Client: A tyrosine on a strand of my target, a DUF2691 family protein from Paenibacillaceae, lies against the second helix of my 82-residue minibinder.

The target is: MKRGIQFQIPNEYGSFLGEILKPIKIADYDWFVGGEESYVVVENSLGDSLFPDRVMGMAGEELQQMIDGNNYYLIFANLKAYPRGATIIDIETYEDYAESECRLALLVIDSSYVAVYIKDAEKREEMLEHIKRLGYEALHYITDDNDVRTKLSVW

The starting binder is: GLRGILRAARQRLKEEFTPAEALPAIILFNDITHGRVEEVFGINIEQNLANPELTEEQDRKVREIAEETYEEAVAEQRAASQ

The predicted pose of the binder on its target:
């Protein structure tokens, strides 16, 4: 069973979340946003934290503005999309995710490693093709057999 | 743990450099430590060593901090494994 995709981004700043999530209608969801470690970049200088402390319900419009309106250096990021009005929970495991209303989970780890879990098979395939066109490295499926993550988080 | 150690080191870089210098310094620090993280913890992390504009002295400082951080991480890993 396919769970998602994983790939690697360059260790540099940019608008990678905006590029990665372009096939996703971010504004149509409410988002869990983990209080992780990523920084806004202003005129090639390190700015403030990109994300607030852990947020259990950010409107998709707000998240969209943050990731499209800024350059940033991603080190750790943890984003999970829920249908609007859903009860947002703190998902810890893949089993929690699978049983929840969450539709998409995006993790950035160690400034380079990206995992995107997507429940909808057509959206998962669209994301695979999108990432392939962007040319990011090490692109492959996350499956029931190869997923070694014990937690669906950056820790 | 390791991520806490790495985060503390990045905070030190933020404090020792101006914001314009800290960005390339942290990118370089992460680049250096990714390979050592893989060596110590068996995690395959892609490295990008193409570079920020640091002076030789700034580059040396970043590499000193990375080496100190690596030694601390190794010591913590050995203690956890014993």
């Amino acid at each position: 069973m396919k769970r998602g995709i994983q790939f690697q981004i360059p260790n540099e700043y940019g608008s990678f979340l905006g590029e990665i999530l372009k096939p996703i209608k971010i504004a149509d969801y409410d988002w869990f946003v983990g209080g992780e470690e990523s920084y806004v970049v202003v005129e090639n200088s390190l700015g403030d934290s990109l994300f607030p402390d852990r947020v259990m319900g950010m409107a998709g419009e707000e998240l969209q503005q943050m990731i499209d309106g800024n350059n940033y250096y991603l080190i750790f990021a943890n984003l999970k999309a829920y249908p609007r009005g859903a009860t947002i929970i703190d998902i810890e495991t893949y089993e929690d995710y699978a049983e929840s209303e969450c539709r998409l989970a995006l993790l950035v780890i160690d400034s380079s490693y990206v995992a995107v879990y997507i429940k909808d098979a057509e959206k998962r395939e669209e994301m695979l093709e999108h990432i392939k066109r962007l040319g990011y490295e090490a692109l492959h499926y996350i499956t029931d057999d190869n997923d070694v993550r014990t937690k669906l988080s950056v820790w | 743990g390791l991520r806490g150690i790495l985060r503390a080191a990045r905070q030190r870089l933020k404090e020792e450099f101006t914001p314009a210098e800290a960005l390339p310094a942290i990118i370089l620090f992460n680049d250096i430590t990714h390979g050592r993280v893989e060596e110590v913890f068996g995690i395959n992390i892609e490295q990008n060593l193409a570079n920020p504009e640091l002076t030789e002295e700034q580059d040396r400082k970043v590499r000193e901090i990375a080496e100190e951080t690596y030694e601390e991480a190794v010591a913590e890993q050995r203690a956890a494994s014993q």

Consultant: That is target Y73, met by binder L23, I26, I27 and N30. Every structure and outcome here comes from computed prediction, with no experiment behind it. Each binder mutant is compared with the incumbent, the best design so far.

Client: What does G4Q+D31T do?

Consultant: It scores about level, so the start stays. Q4 in helix 1 reaches target W155, and T31 in helix 2 hydrogen-bonds to target N11, without net benefit.

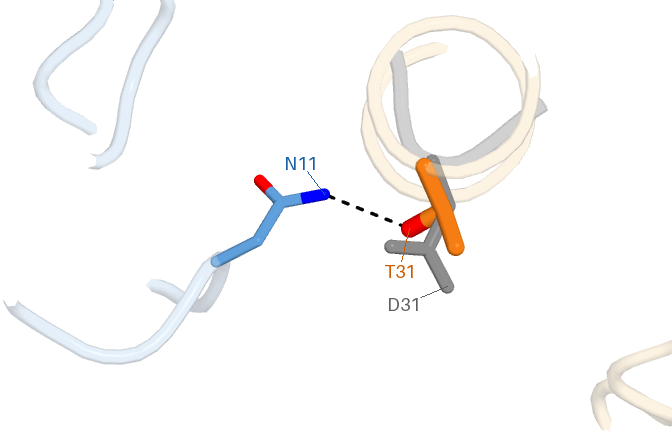
D31T beside target N11, with the old side chain gray, the new one orange and target residues blue. Throughout, dashed lines are the polar contacts of just the one model drawn; the text goes by what most predictions agree on, which may be fewer bonds.

Client: And P19A+L23M+E46T?

Consultant: Computed binding goes down. Binder L23 nestles among target Y13, V41, N44, S45, L46 and Y73; methionine misses S45 and Y73, which may explain the drop. Binder A19 keeps proline's backbone hydrogen bond to target L46, while T46 in helix 3 only grazes target Y113.

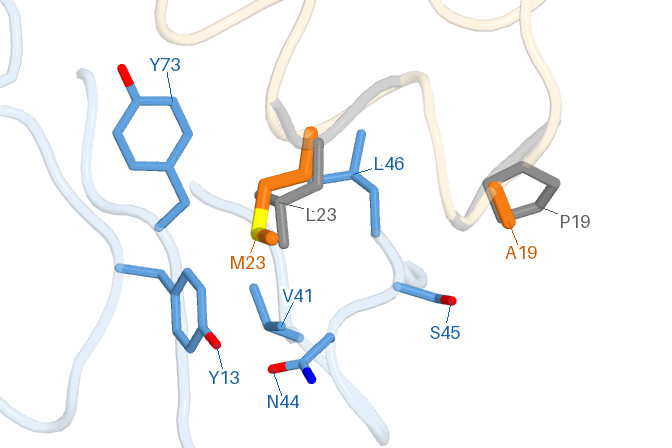
L23M and P19A near target Y13, L46 and Y73.

Client: What about R7H+P19L+L23N?

Consultant: It scores far below the incumbent. No reliable binding position emerges, so new contacts cannot be read. Polar asparagine plausibly suits leucine's largely hydrophobic pocket poorly, but its effect is not isolated.

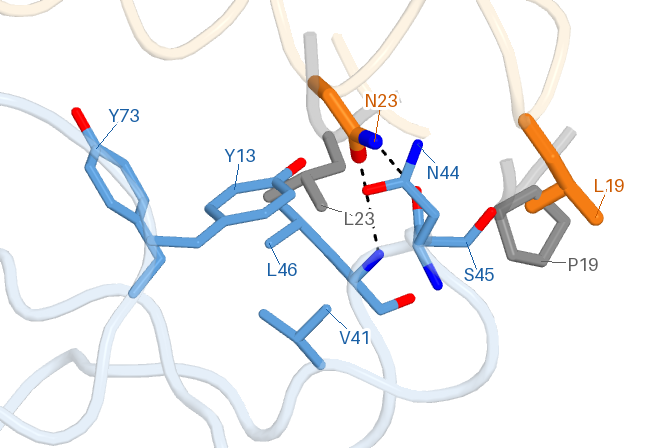
L23N and P19L near target Y13, V41 and L46.

Client: How does P19L+L23G+I27V fare?

Consultant: It is inferior by the score. Glycine has no side chain to fill that pocket, a likely cost. The shorter binder V27 also stops packing against target N11, though its backbone bond there survives.

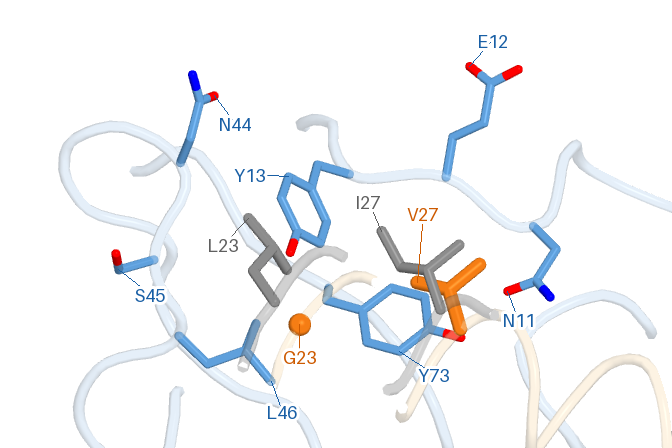
L23G and I27V near target N11, Y13 and Y73.

Client: And L23Y+I27V?

Consultant: Computed binding holds steady, and the start remains the incumbent. Binder Y23 still lies against target Y13, L46 and Y73, and hydrogen-bonds to the backbone of Y13. A large ring apparently can stand in for leucine.

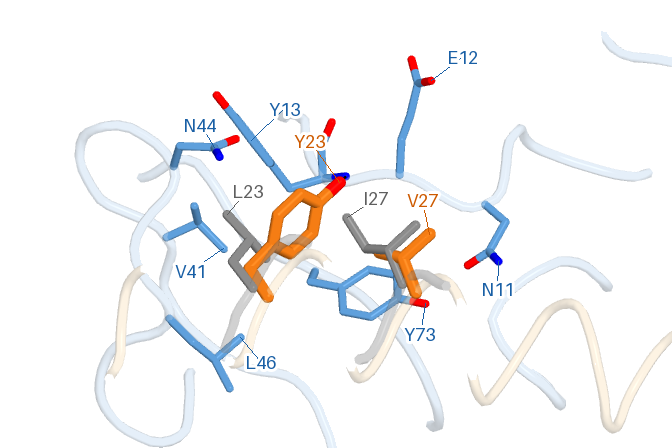
L23Y and I27V near target Y13, L46 and Y73.

Client: What comes of P19F+N30H+E46S?

Consultant: A near tie, so it is not kept. Binder F19 retains the backbone bond to target L46. Binder H30 preserves asparagine's hydrogen bond to target Y73 and adds packing there and on I75, while binder S46 meets target Y113.

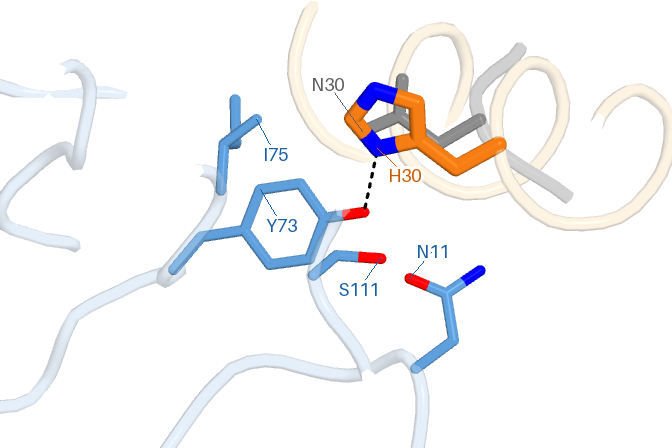
N30H beside target Y73 and I75.

Client: What about R7A+A20S+I26L?

Consultant: It scores above the start and becomes the incumbent. The binder shifts: position 26 trades target Y73 for Y39 and L46, and binder K14 gains a hydrogen bond to Y39. Binder A7 largely lets go of target E37, and position 20 remains peripheral. Leucine's different branching may fit this hydrophobic patch better, though the credit belongs to the whole set.

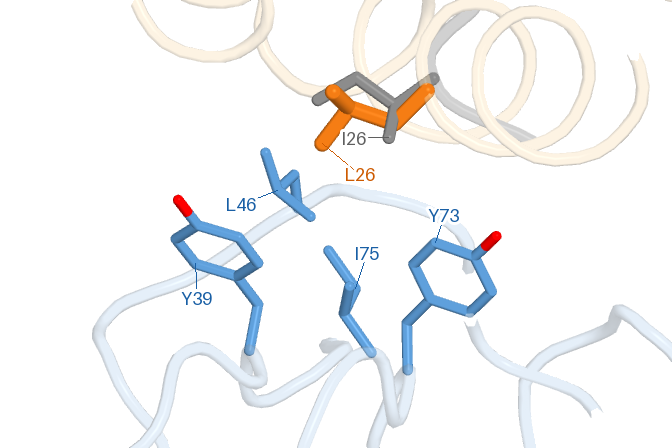
I26L among target Y39, L46 and Y73.

Client: And S20H+L54H+D59V?

Consultant: This is predicted to boost binding, and all three carry forward. In helix 2, H20 hydrogen-bonds to the backbone of target N44, which serine only brushed. That may help, though binder positions 54 and 59, off the interface, could act indirectly.

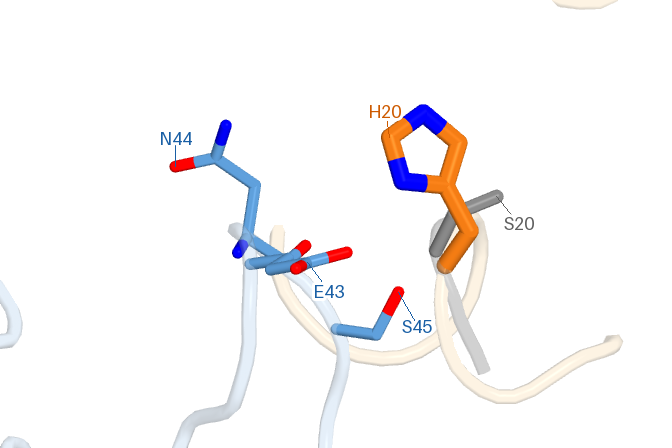
S20H beside target E43, N44 and S45.

Client: What does K14E+A22L do?

Consultant: Computed binding goes down sharply, leaving no trustworthy pose. Binder K14 lay along target Y39 and L46, bonding to Y39; glutamate is shorter and oppositely charged. Leucine at binder position 22 might also crowd target L46.

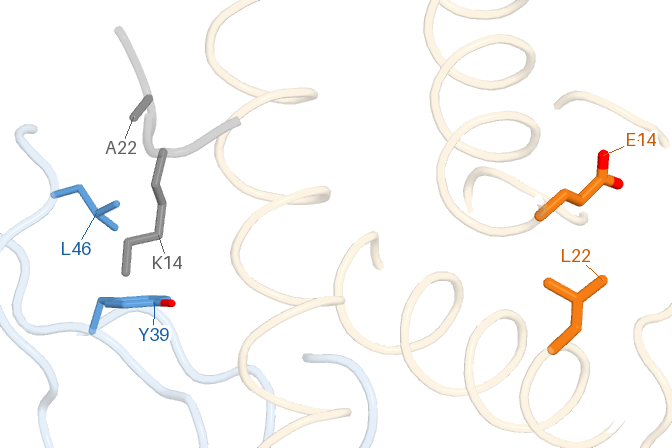
K14E and A22L, laid onto the earlier design's pose, near target Y39 and L46.

Client: How about I27Y+D31T+E46N?

Consultant: It is computed to be strongly unfavorable. In the incumbent, binder E46 forms a salt bridge with target R149 and touches I109. Neutral asparagine keeps just a hydrogen bond to R149 and leaves I109. Binder Y27 reaches target E12 and Y13, and T31 bonds to target N11, yet the lost charge pair or the bulkier ring may outweigh these gains.

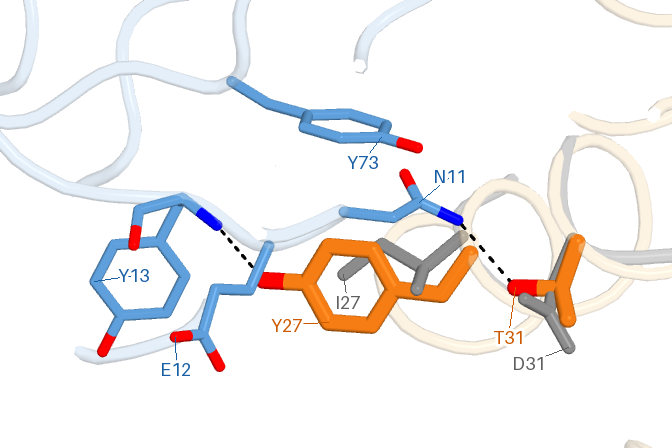
I27Y and D31T near target N11, E12 and Y13.

Client: And P19E+H34Y+P52I?

Consultant: That one is far inferior by the score. The binder shifts, its loop position 52 leaves target T150, and its position 34 loses a light touch on target D110. Binder E19 keeps the backbone bond, so the trouble may lie in the wider rearrangement.

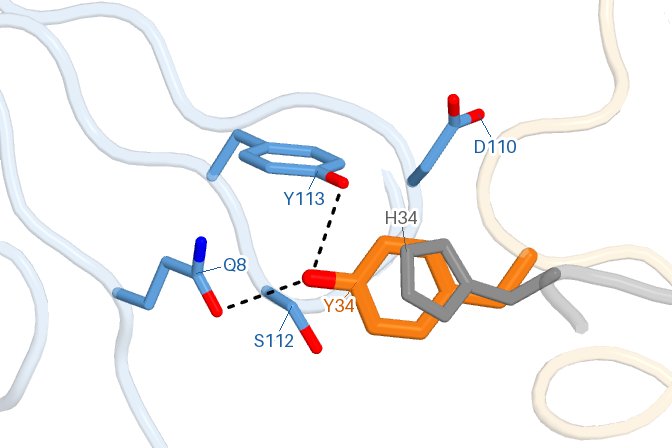
H34Y near target D110, S112 and Y113.

Client: What about K14R+N44T+A79R?

Consultant: The score hardly moves, and the incumbent stands. Arginine, long and positive like lysine, reproduces the contacts with target Y39 and L46. Binder T44 loosens from target Y113, and binder R79 is off the interface.

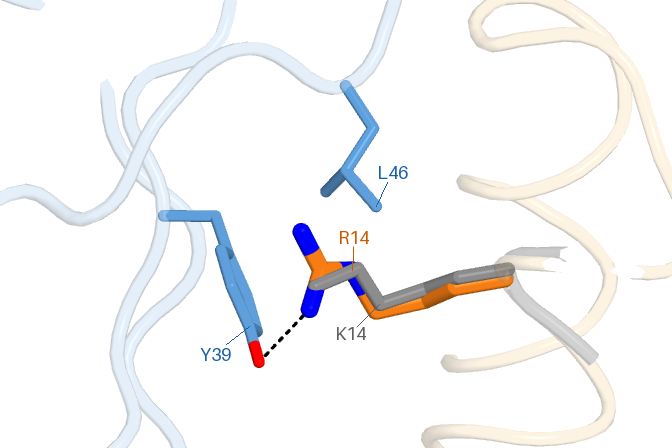
K14R beside target Y39 and L46.

Client: How does L23V+D31L+E38Y do?

Consultant: It is predicted to diminish binding greatly. Binder V23 no longer reaches target N44 or Y73, and binder K14 loses its bond to target Y39. Binder L31 only skims target N11, and Y38 gains a bond to target D110, which apparently cannot compensate.

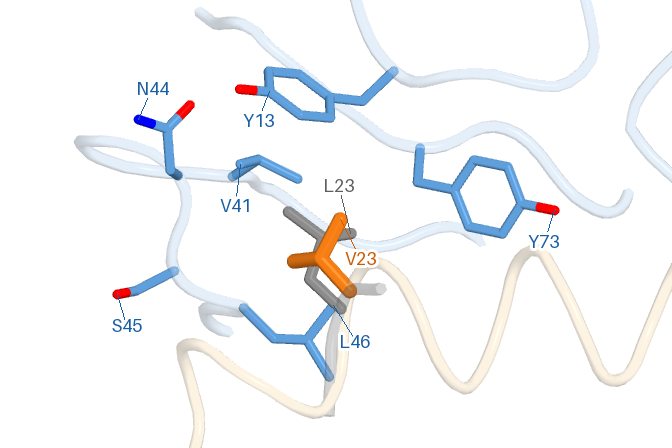
L23V among target Y13, N44 and Y73.

Client: And L23A+L26Y+Q47W?

Consultant: It scores far below the incumbent. Binder A23 gives up target V41, N44 and Y73. Binder Y26 spreads onto target Y73 and I75, but binder K14 loses its hold on target Y39 and L46, perhaps displaced by the ring. Binder W47 makes no lasting contact.

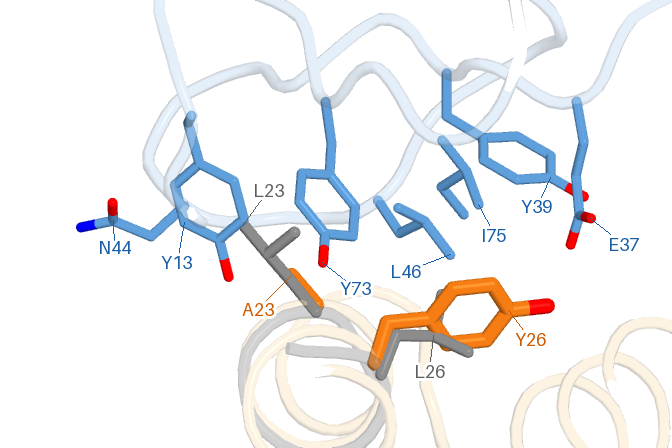
L23A and L26Y near target Y39, L46 and Y73.

Client: What comes of H20A+G35L+E72L?

Consultant: Computed binding is essentially unchanged, so nothing is adopted. Alanine drops the bond to the backbone of target N44, suggesting that bond is dispensable, although new bonds to target N11 and T150 could mask its loss. Binder positions 35 and 72 stay clear of the target.

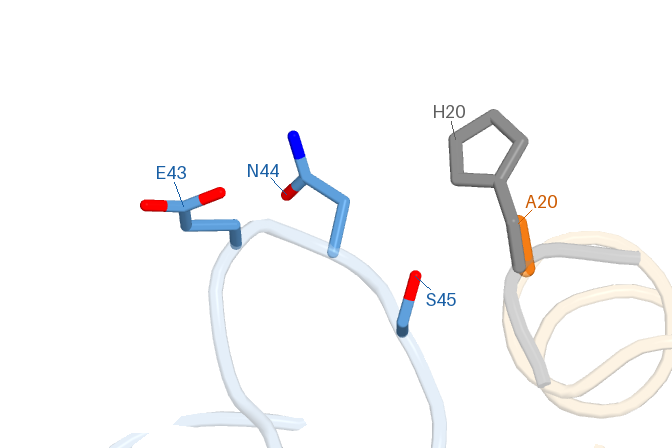
H20A beside target N44 and S45.

Client: What about R3K+L23V+P52S?

Consultant: The combination is computed to be very unfavorable. Valine again falls short of target N44 and Y73. Binder K3 keeps the salt bridge to target E36 but swaps F76 for W155, and binder S52 leaves target T150. In the shifted pose, binder N30 also loses its bond to target Y73.

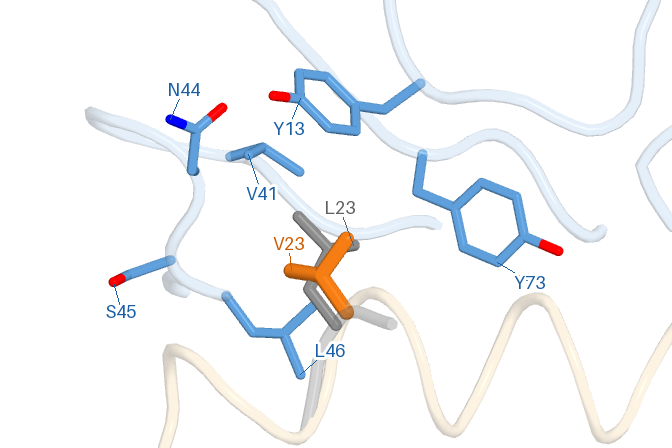
L23V near target V41, L46 and Y73.

Client: And G35E+E76R?

Consultant: It is superior by the score and becomes the incumbent. Neither position has a steady target contact before or after, so the cause is unclear. Elsewhere, binder D31, E46 and A50 gain hydrogen bonds to target N11, Q6 and T150 respectively, while binder H20 loses its bond.

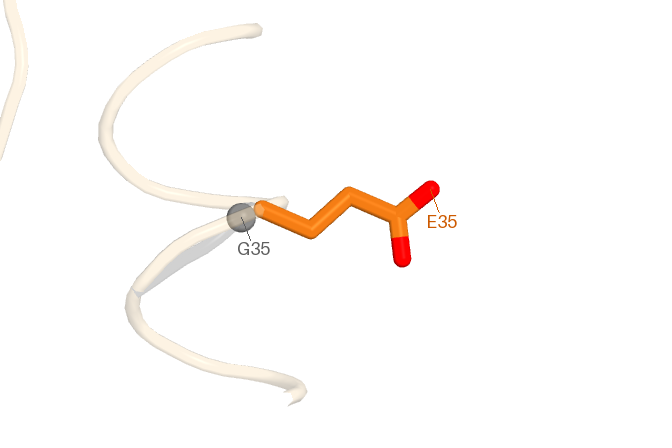
G35E, with no target residue close enough to draw.

Client: How does L23S+N30Y+A50Y fare?

Consultant: Computed binding goes down steeply. Small, polar S23 bonds to target Y13 but abandons V41, N44 and Y73. Binder Y30 and Y50 both bond to target D110, replacing bonds to target Y73 and T150, while binder R10 and H34 lose their polar links to D110. An underfilled pocket and competition for that aspartate may both contribute.

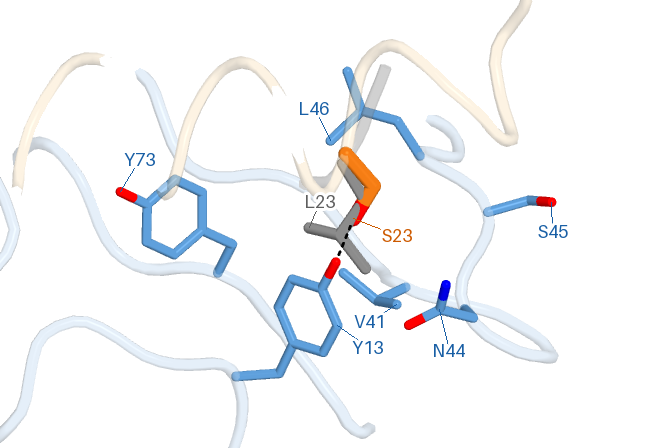
L23S among target Y13, V41 and Y73.

Client: Which design is best overall?

Consultant: The one carrying R7A+A20H+I26L+G35E+L54H+D59V+E76R, which scores far above the start and has a confidently predicted interface.

Its sequence is: GLRGILAAARQRLKEEFTPHEALPALILFNDITHERVEEVFGINIEQNLANPEHTEEQVRKVREIAEETYEEAVARQRAASQ

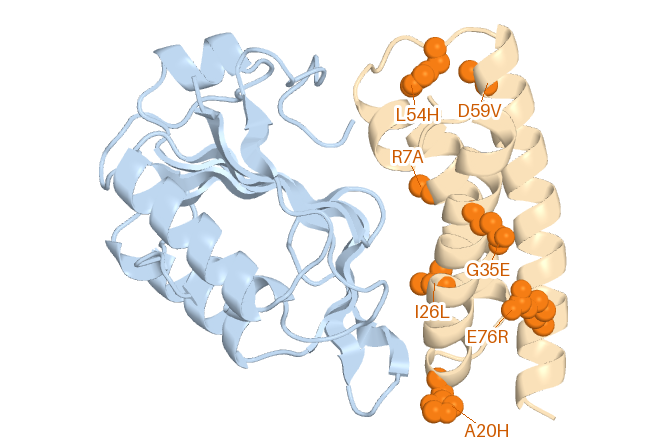
The final complex, target pale blue and binder pale orange, with side chains that differ from the start as orange spheres.

Client: So what does this target want from a binder?

Consultant: The predictions favor a large, mostly hydrophobic side chain at binder position 23 that spans target Y13, L46 and Y73: leucine, with tyrosine tolerated. Nearby, they favor a long positive residue at 14 against target Y39, leucine at 26 against target L46, and a hydrogen-bonding partner for target Y73 at 30, such as asparagine or histidine. Binder position 19 bonds through its backbone, which several side chains allow.

Around that core, the best design pairs binder R3 with target E36, binder R10 with target E37 and D110, and binder E46 with target R149. Binder H34 bonds to target D110, and the binder stretch from A50 to P52 rests against target T150 and K151.

The predictions disfavor small or small polar residues at 23, methionine there, an acid at 14, and replacing P52. Mutants with tyrosine at 26, 27, 30, 34 or 50 also score far lower, even where it adds contacts. All these mutations come in combinations, so each preference is an inference, best supported at position 23.